The site on this target poses a mixed chemical problem. A greasy strip (L70, P71, I72, with F80 nearby) runs among positively charged side chains (R5, R57, R78, K74, K82), with only a few acids (D24, E53, D75) between them. Exposed backbone on strands and loops also offers hydrogen bonds. A binder must cover the grease, live with the positive charge and find the backbone, all at once.

The target is a Roadblock/LAMTOR2 domain-containing protein from Vitrella brassicaformis. The binder is an antibody Fv with a heavy chain (HC) and a light chain (LC), each numbered sequentially from its first residue. Every structure and every outcome here is computed; nothing has been tested in the laboratory.

Target sequence: MASSRASQPAMVIDTTSGKILRRDGKFDGDAEAVAAAVGKVVRNTGRMINKAEALHRVTVTFENAEYVILPISKDETRVFKKA

Starting design: VH: EVQLVESGGGLIQPGGSLRLSCAASGLTIDGYYMSWVRQAPGKGLEWVSVIYWGGATNYADSVKGRFTISRDNSKNTLYLQMNSLRAEDTAVYYCARGHNYFDSWGQGTLVTVSS VL: DIQMTQSPSSLSASVGDRVTITCQASQDIDFLLNWYQQKPGKAPKLLIYDAFLLHTGVPSRFSGSGSGTDFTFTISSLQPEDIATYYCQQSDSLTTTFGQGTRLEIK

This is the structural model for those sequences.
């Protein structure tokens, strides 16, 4: 069976701009469009929470794909696309 | 180069208080999750507390209500205020960057709680 | 809290051997599992994050795999400098937890 490492591509984005800072593994699909959308999701989700809360993870599920979004720092967010 | 340097450890009696400091260089701590992780002598690692860049905090159940994590951004320093100390709090306390994973660690400061 | 159980608790192997350590979570943690190396008297060092991604500067002989509850850490060809205790850590919950550690020795 294929290694899960090779099948779970990831990227790090600048949360504010939505620009891709780096990619880990082979990221299939339209990475720039995903990165821009993820930036918006994190910024808008951040507006929902109060000072006693911190965004830990966002999972976005589509019919044929799932993305896991992990804030790393104020300026950087890690995104995985699940197979 | 990221460096984290802990200080403030020592010998304290049960019920006492102690404040640990972690001076950071090579990063601005107000942009990151910052954590304390401890290790009792001869034992494994135990996460203690985290503070994120927006100021929210969280604690392990074993220390909740007794320990307070904080930071002074002007000094780029993380703190752990430890009150009502118990023998089971005896450990090396590490300052670490992160919460999802810990990618930078200090060398630790030893806290011994003993009569 | 999510309990993390490592196997084995300790092992001995020869230089050049393939070494495998496992970590089991008490509930599904997706791929949110990290691996650390700690040498005696030193702070832990991150090796692998998110089950399979190598941290910067980590040799390619180290690898990780798994998802859900069962995770594997592998050293493809053991080197003398790999003597250490290895820890897994889940980051799925807000209260991150570590496995109990696996002590690795060279025969």
């Amino acid at each position: 069976m294929a290694s899960s490492r090779a099948s779970q591509p990831a990227m790090v984005i600048d949360t504010t701009s939505g620009k891709i800072l780096r990619r880990d593994g082979k990221f299939d699909g339209d990475a720039e469009a995903v990165a821009a959308a993820v930036g918006k999701v994190v910024r808008n989700t951040g507006r929902m929470i109060n000072k006693a809360e911190a965004l830990h993870r966002v999972t976005v599920t589509f019919e044929n794909a799932e993305y896991v979004i992990l804030p790393i720092s104020k300026d950087e967010t890690r995104v995985f696309k699940k197979a | 180069e990221v460096q984290l340097v802990e200080s403030g450890g020592g010998l304290i009696q049960p019920g006492g208080s102690l404040r640990l400091s972690c001076a950071a260089s090579g990063l601005t701590i107000d942009g990151y999750y910052m954590s304390w992780v401890r290790q009792a002598p001869g034992k494994g690692l135990e996460w203690v507390s985290v503070i994120y860049w927006g100021g929210a905090t969280n604690y392990a159940d074993s220390v909740k209500g007794r320990f307070t994590i904080s930071r002074d951004n002007s000094k780029n320093t993380l703190y752990l205020q430890m009150n009502s100390l118990r023998a089971e709090d005896t450990a090396v306390y590490y300052c670490a960057r992160g919460h999802n994973y810990f990618d930078s660690w200090g060398q630790g400061t030893l806290v011994t709680v003993s009569s | 809290d999510i309990q993390m159980t490592q196997s084995p608790s300790s092992l001995s192997a020869s230089v050049g051997d393939r070494v495998t350590i496992t970590c089991q979570a008490s509930q599904d943690i997706d791929f949110l599992l990290n691996w650390y190396q700690q040498k005696p008297g030193k702070a832990p060092k991150l090796l692998i994050y998110d089950a399979f991604l190598l941290h910067t500067g980590v040799p390619s002989r180290f690898s990780g795999s798994g998802s859900g509850t069962d995770f594997t850490f592998t050293i493809s060809s053991l080197q003398p400098e790999d003597i250490a205790t290895y820890y897994c850590q889940q980051s799925d919950s807000l209260t991150t937890t570590f496995g109990q550690g696996t002590r690795l020795e060279i025969k």

Each trial makes its changes on the reference, the best design so far. Try to answer each question before reading on.

## Trial 1: HC G31->K and HC N100->Y

What happens when G31 in CDR-H1 becomes lysine and N100 in CDR-H3 becomes tyrosine?

Prediction: the pair is harmless, with no clear change in affinity, and the reference stays. G31 makes a backbone-to-backbone hydrogen bond with target K74; K31 keeps it and adds a salt bridge with target D75. The N100 side chain bonds to the backbone of target P71, whereas Y100 bonds to the backbone of target H56 and packs against H56 and L70. These gains may be offset by contacts lost elsewhere, including a hydrogen bond from the LC D92 backbone to target H56.

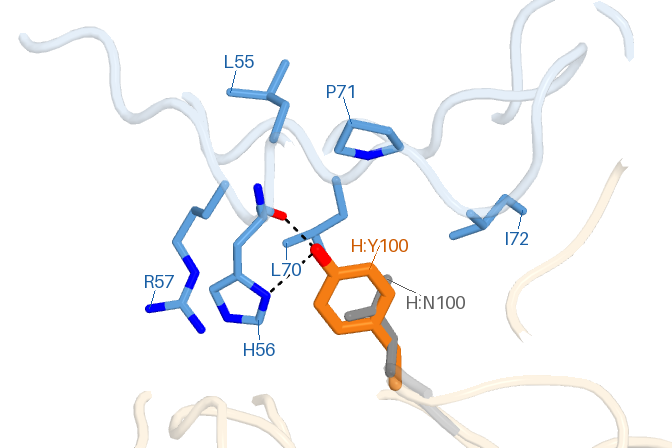
Close-up of HC N100->Y with target residues L55, H56, R57, L70, P71 and I72; the old side chain is gray, the new one orange and the target blue. Throughout, dashed lines are the polar contacts of just the one model drawn; some don't hold up in repeat predictions, and the text doesn't count them.

## Trial 2: HC W53->E and LC S93->N

What if W53 in CDR-H2 becomes glutamate while S93 in CDR-L3 becomes asparagine?

Prediction: this design binds far worse, and the reference stays. W53 lies across target P71, I72, S73 and K74, while S93 only grazes target H56. In the variant neither new residue is placed with confidence. The likely reason is that a small, charged glutamate cannot replace a broad indole over P71 and I72, even with K74 close by to attract it.

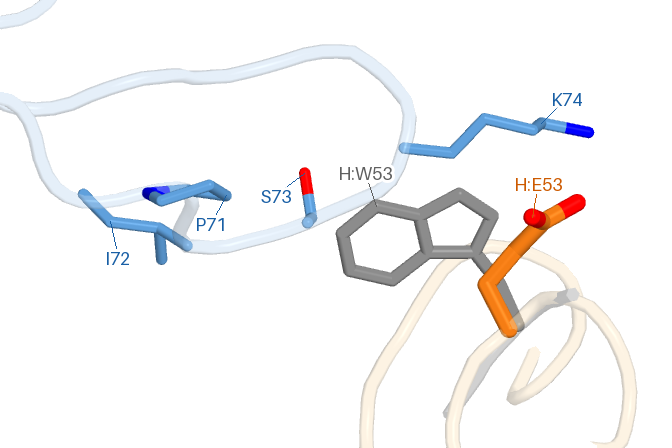
Close-up of HC W53->E, laid onto the earlier design's pose, with target residues P71, I72, S73 and K74.

## Trial 3: HC G54->N, HC N100->Y and LC D92->W

What do an asparagine at position 54 of CDR-H2, a tyrosine at 100 of CDR-H3 and a tryptophan at 92 of CDR-L3 do together?

Prediction: the trio binds better and becomes the new reference. G54 has no steady contact, but the N54 side chain bonds to the backbone of target E53. Y100 trades N100's bond to the P71 backbone for one to the H56 backbone, and packs on target H56, L70, P71 and I72. D92 gives up its salt bridge with target R57; W92 packs on R57 instead, with its backbone bonded to H56 and R57. The wider aromatic cover may explain the gain, but the three changes cannot be separated.

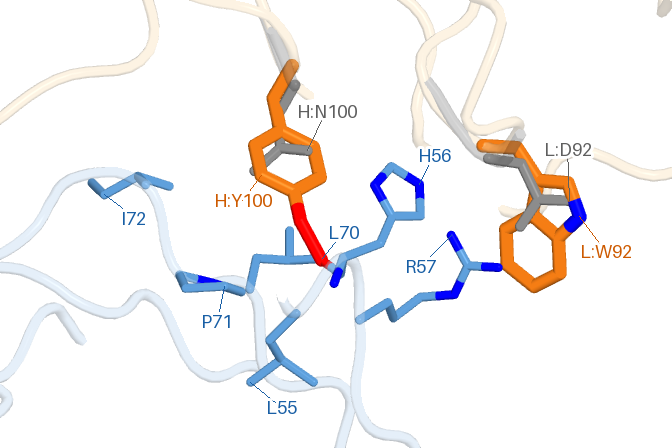
Close-up of HC N100->Y and LC D92->W with target residues L55, H56, R57, L70, P71 and I72.

## Trial 4: HC Y52->L, HC Y100->V and LC W92->F

Can smaller hydrophobic side chains stand in for the aromatics at HC 52 and 100, and phenylalanine for tryptophan at LC 92?

Prediction: the combination underperforms in silico, and the reference stays. L52, in CDR-H2, still packs on target A54, as Y52 does. F92 keeps W92's contacts with target H56 and R57. The visible loss is at HC 100, where valine touches only target I72 and makes no hydrogen bond to the H56 backbone. Valine is probably too short to cover what tyrosine covers, though the trial does not isolate it.

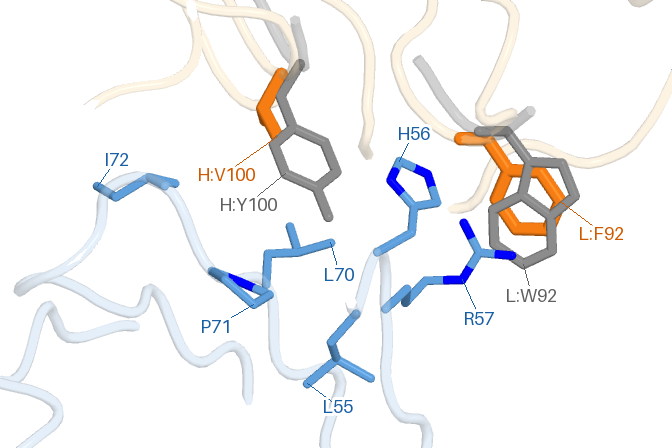
Close-up of HC Y100->V and LC W92->F with target residues L55, H56, R57, L70, P71 and I72.

## Trial 5: HC Y32->R, HC Y101->F and LC F31->Y

What follows from an arginine at HC 32 in CDR-H1, a phenylalanine at HC 101 in CDR-H3 and a tyrosine at LC 31 in CDR-L1?

Prediction: the effect is negative, and the reference stays. Y32 packs on target S73, while R32 hardly meets it. Y101 has only a marginal contact with target I72, and F101 has none that lasts. F31 packs on target F80 and K82; Y31 shifts to target R5 and Q8. The lost aromatic packing at HC 32 may contribute, but the blame cannot be assigned.

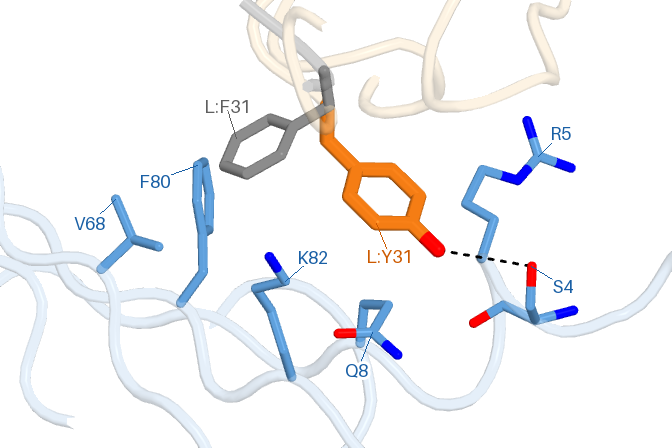
Close-up of LC F31->Y with target residues S4, R5, Q8, V68, F80 and K82.

## Trial 6: HC W53->F, HC Y100->H and LC W92->N

Will a smaller aromatic at HC 53, a histidine at HC 100 and an asparagine at LC 92 hold the surface?

Prediction: affinity falls, and the reference stays. F53 keeps target S73 and K74 but loses P71 and I72. H100 bonds to the backbone of target H56 and P71 and packs on H56 and L70, but no longer on P71 or I72. N92 swaps W92's packing on target R57 and its backbone bonds for one side-chain hydrogen bond to R57. Reduced cover of the greasy strip is a plausible cause.

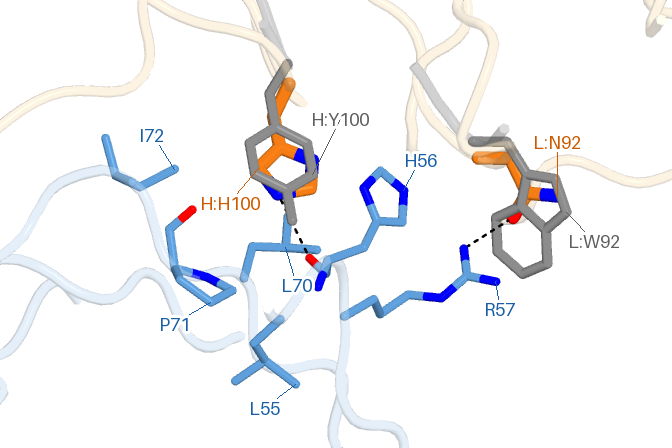
Close-up of HC Y100->H and LC W92->N with target residues L55, H56, R57, L70, P71 and I72.

## Trial 7: HC G31->Y, HC Y33->F and LC S93->G

What changes with a tyrosine at HC 31, the loss of a hydroxyl at HC 33 (both in CDR-H1) and a glycine at LC 93?

Prediction: the set is harmless, leaving affinity about level, and the reference stays. Y31 keeps the backbone bond to target K74 and packs on K74 and D75. F33 still packs on target I72 but loses the side-chain bonds that Y33 makes to the backbone of L55 and P71. G93, like S93, hardly meets target H56. New packing at 31 may compensate for the lost bonds at 33.

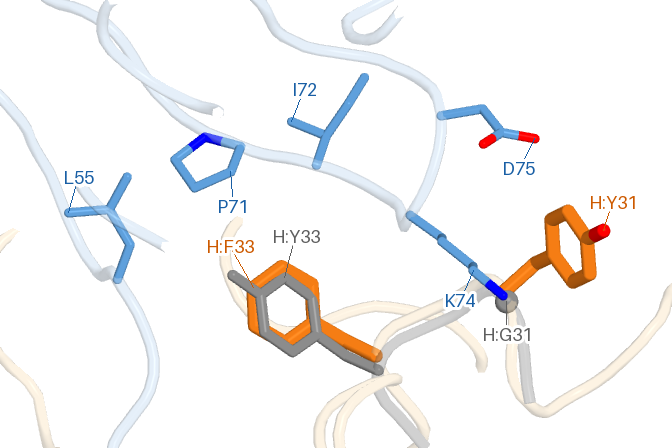
Close-up of HC Y33->F and HC G31->Y with target residues L55, P71, I72, K74 and D75.

## Trial 8: LC F31->Y and LC S93->H

How do a tyrosine at LC 31 and a histidine at LC 93 fare without any heavy-chain change?

Prediction: affinity neither rises nor falls appreciably, and the reference stays. Y31 keeps target F80, gives up K82, and gains packing on and a hydrogen bond to target Q8. H93 sits at the margin, only just reaching target H56 and R57. Tyrosine and phenylalanine are similar in size and both aromatic, which probably explains the tolerance.

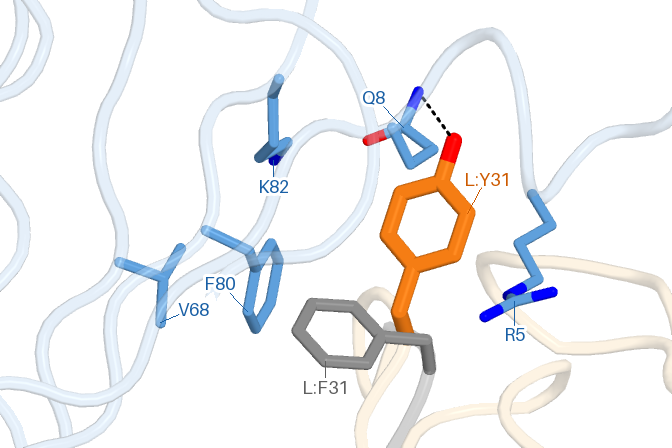
Close-up of LC F31->Y with target residues R5, Q8, V68, F80 and K82.

## Trial 9: HC D30->Y, HC Y52->L and LC Y49->V

What if HC 30 in CDR-H1 turns aromatic, HC 52 becomes leucine and the framework residue LC Y49 shrinks to valine?

Prediction: the result is level with the reference, which stays. Y30 packs on target K74, which D30 scarcely meets. L52 still packs on target A54. V49 loses most of Y49's packing on target R78. Elsewhere, HC Y33 drops its bond to the L55 backbone and HC W53 loses target P71 and I72. Those losses would suggest a weaker design, so the contacts do not explain the level result.

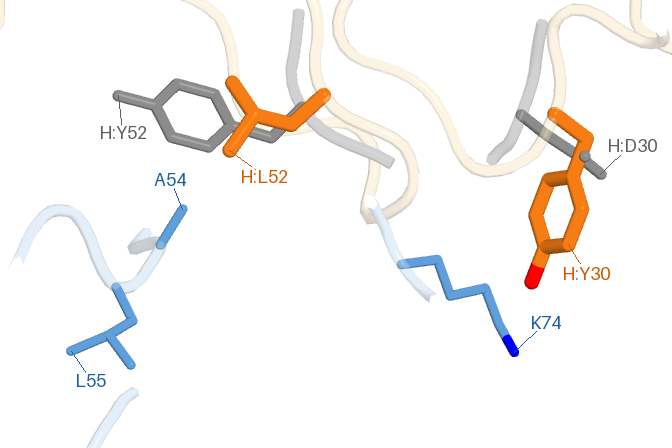
Close-up of HC Y52->L and HC D30->Y with target residues A54, L55 and K74.

## Trial 10: HC D30->N and HC Y101->H

Does removing the charge at HC 30, together with a histidine at HC 101, matter?

Prediction: it makes no clear difference, and the reference stays. N30, like D30, is only at the fringe of target K74. Y101's faint contact with target I72 disappears with H101. Both positions lie at the edge of the interface, so a muted effect is unsurprising.

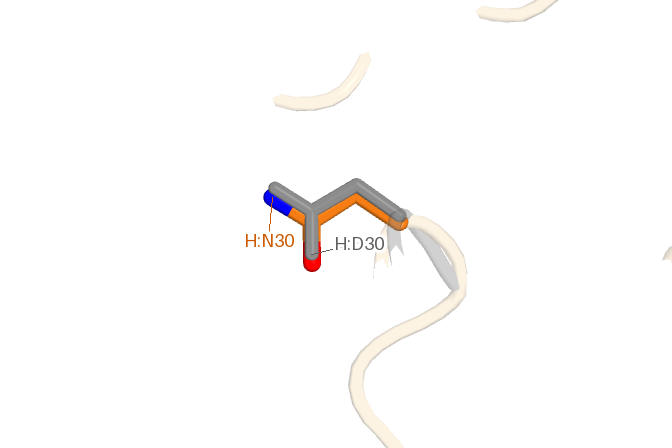
Close-up of HC D30->N, with no target residue close enough to be drawn.

## Trial 11: LC L53->F and LC L94->P

What do a phenylalanine at LC 53 in CDR-L2 and a proline at LC 94 in CDR-L3 bring?

Prediction: the pair outperforms the reference in silico and replaces it. L53 hardly meets target R78, while F53 packs on target D24. P94 keeps L94's packing on target H56, and the backbone of neighboring LC S91 now bonds to H56. Against this, HC W53 loses target P71 and I72. The larger ring at 53 may help by reaching more surface, but the pair is untested separately.

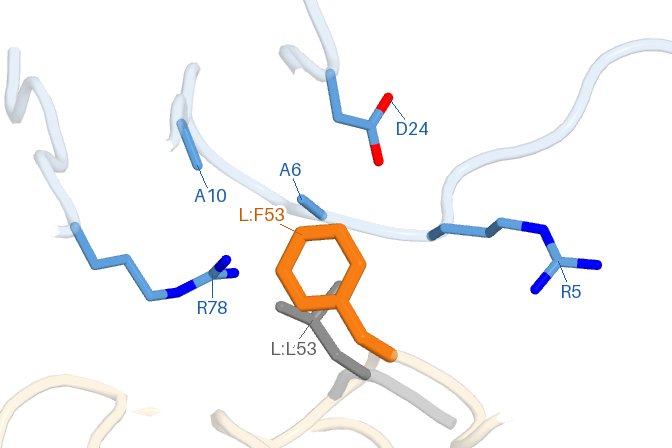
Close-up of LC L53->F with target residues R5, A6, A10, D24 and R78.

## Trial 12: HC G31->K, HC Y33->P and LC F31->I

What happens with a lysine at HC 31, a proline at HC 33 and an isoleucine at LC 31?

Prediction: affinity rises, and this design is the new reference. K31 keeps the backbone bond to target K74 and adds a salt bridge with target D75. P33 gives up Y33's bond to the P71 backbone but packs on target I72. I31 holds target Q8 and adds F80. HC W53 also regains P71 and I72. The opposite charges of K31 and D75 may help, though no single change can be credited.

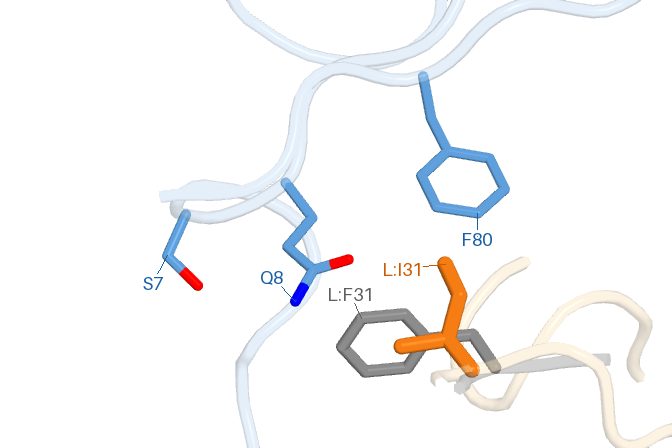
Close-up of LC F31->I with target residues S7, Q8 and F80.

## Trial 13: HC K31->T, HC W53->K and LC D30->W

Can threonine replace lysine at HC 31, lysine replace tryptophan at HC 53, and tryptophan replace aspartate at LC 30 in CDR-L1?

Prediction: the changes are harmful together, and the reference stays. T31 keeps the backbone bond to target K74 but loses the salt bridge with D75. K53 bonds to the P71 backbone and packs on target S73 and K74, no longer on P71 or I72. W30 packs on target V68, F80 and K82, but D30's salt bridge with K82 is gone. Two lost charge pairs and a lost indole are together a plausible cause.

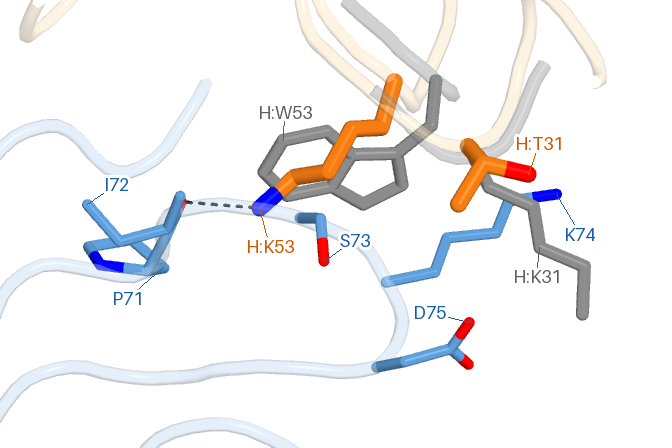
Close-up of HC W53->K and HC K31->T with target residues P71, I72, S73, K74 and D75.

## Trial 14: HC Y32->W, HC N54->H and HC Y101->R

What do a larger aromatic at HC 32, a histidine at HC 54 and an arginine at HC 101 do?

Prediction: the trio is harmless but no improvement, so the reference stays. W32 still packs on target S73. H54 keeps the side-chain bond to the E53 backbone and adds packing on target A54. R101 comes close to target R78, a like charge. That repulsion may cancel the small gain at 54.

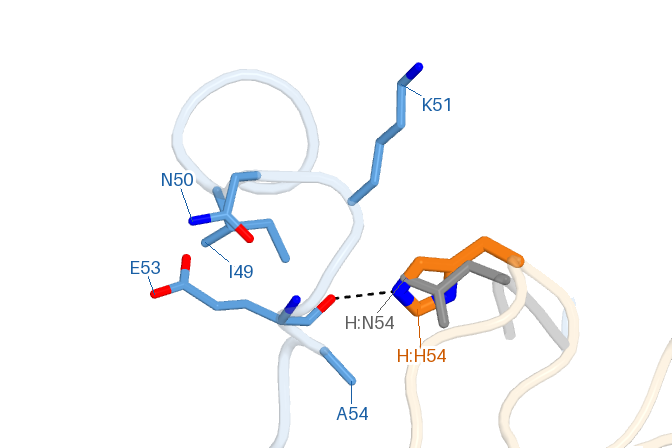
Close-up of HC N54->H with target residues I49, N50, K51, E53 and A54.

## Trial 15: HC P33->L and LC F53->V

What if HC 33 becomes leucine and LC 53 shrinks to valine?

Prediction: the pair binds worse, and the reference stays. L33 still packs on target I72, as P33 does. F53 packs on target R5, D24 and R78, while V53 scarcely meets R78. HC W53 also loses I72, and LC Y49 loses R78. Valine's smaller size probably costs contact at 53, but leucine's share is unknown.

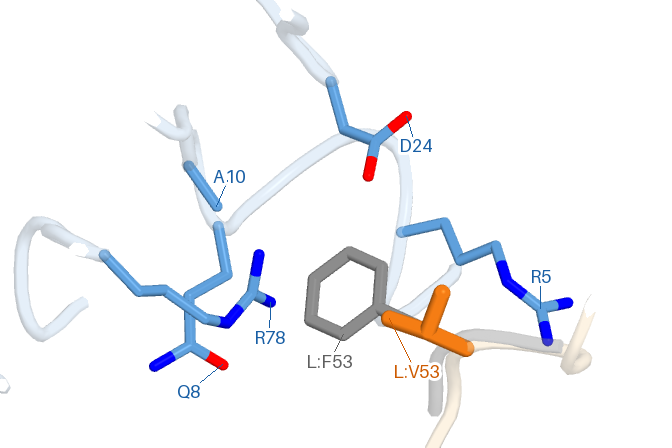
Close-up of LC F53->V with target residues R5, Q8, A10, D24 and R78.

## The final design

The best design overall is the one from trial 12, predicted to bind far better than the starting design.

Final design: VH: EVQLVESGGGLIQPGGSLRLSCAASGLTIDKYPMSWVRQAPGKGLEWVSVIYWNGATNYADSVKGRFTISRDNSKNTLYLQMNSLRAEDTAVYYCARGHYYFDSWGQGTLVTVSS VL: DIQMTQSPSSLSASVGDRVTITCQASQDIDILLNWYQQKPGKAPKLLIYDAFFLHTGVPSRFSGSGSGTDFTFTISSLQPEDIATYYCQQSWSPTTTFGQGTRLEIK

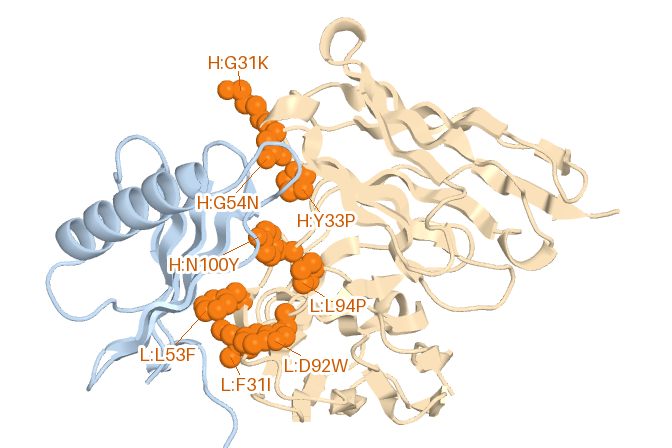
The whole final complex, with the target pale blue, the binder pale orange and the side chains that differ from the start shown as orange spheres.

## What this target wants from a binder

The predictions favor a broad aromatic at HC 53, over target P71, I72, S73 and K74. Glutamate, phenylalanine and lysine there all appear in designs that fall behind, always alongside other changes.

At HC 100, tyrosine suits the strip from H56 to I72. It is level in one trial and part of a gain in another, while valine and histidine appear only in losing sets. At LC 92, tryptophan against target R57 belongs to the best design; phenylalanine keeps its contacts, so its cost is unclear.

At LC 53, a large aromatic near R5, D24 and R78 looks preferable to valine. At HC 54, a polar side chain that bonds to the E53 backbone is favored, and asparagine and histidine both manage it. Charge should be matched: HC K31 pairs with target D75, and LC D30 with target K82. Lysine at 31 is not essential, since glycine and tyrosine are level in one comparison.

Some positions are forgiving. LC 31 accepts phenylalanine, tyrosine or isoleucine in designs that hold level or improve, and LC 93 tolerates glycine or histidine. HC 30 and HC 101 sit at the edge and offer little to gain.

What to avoid, on these predictions, is shrinking the central aromatics or putting an acid over the greasy strip.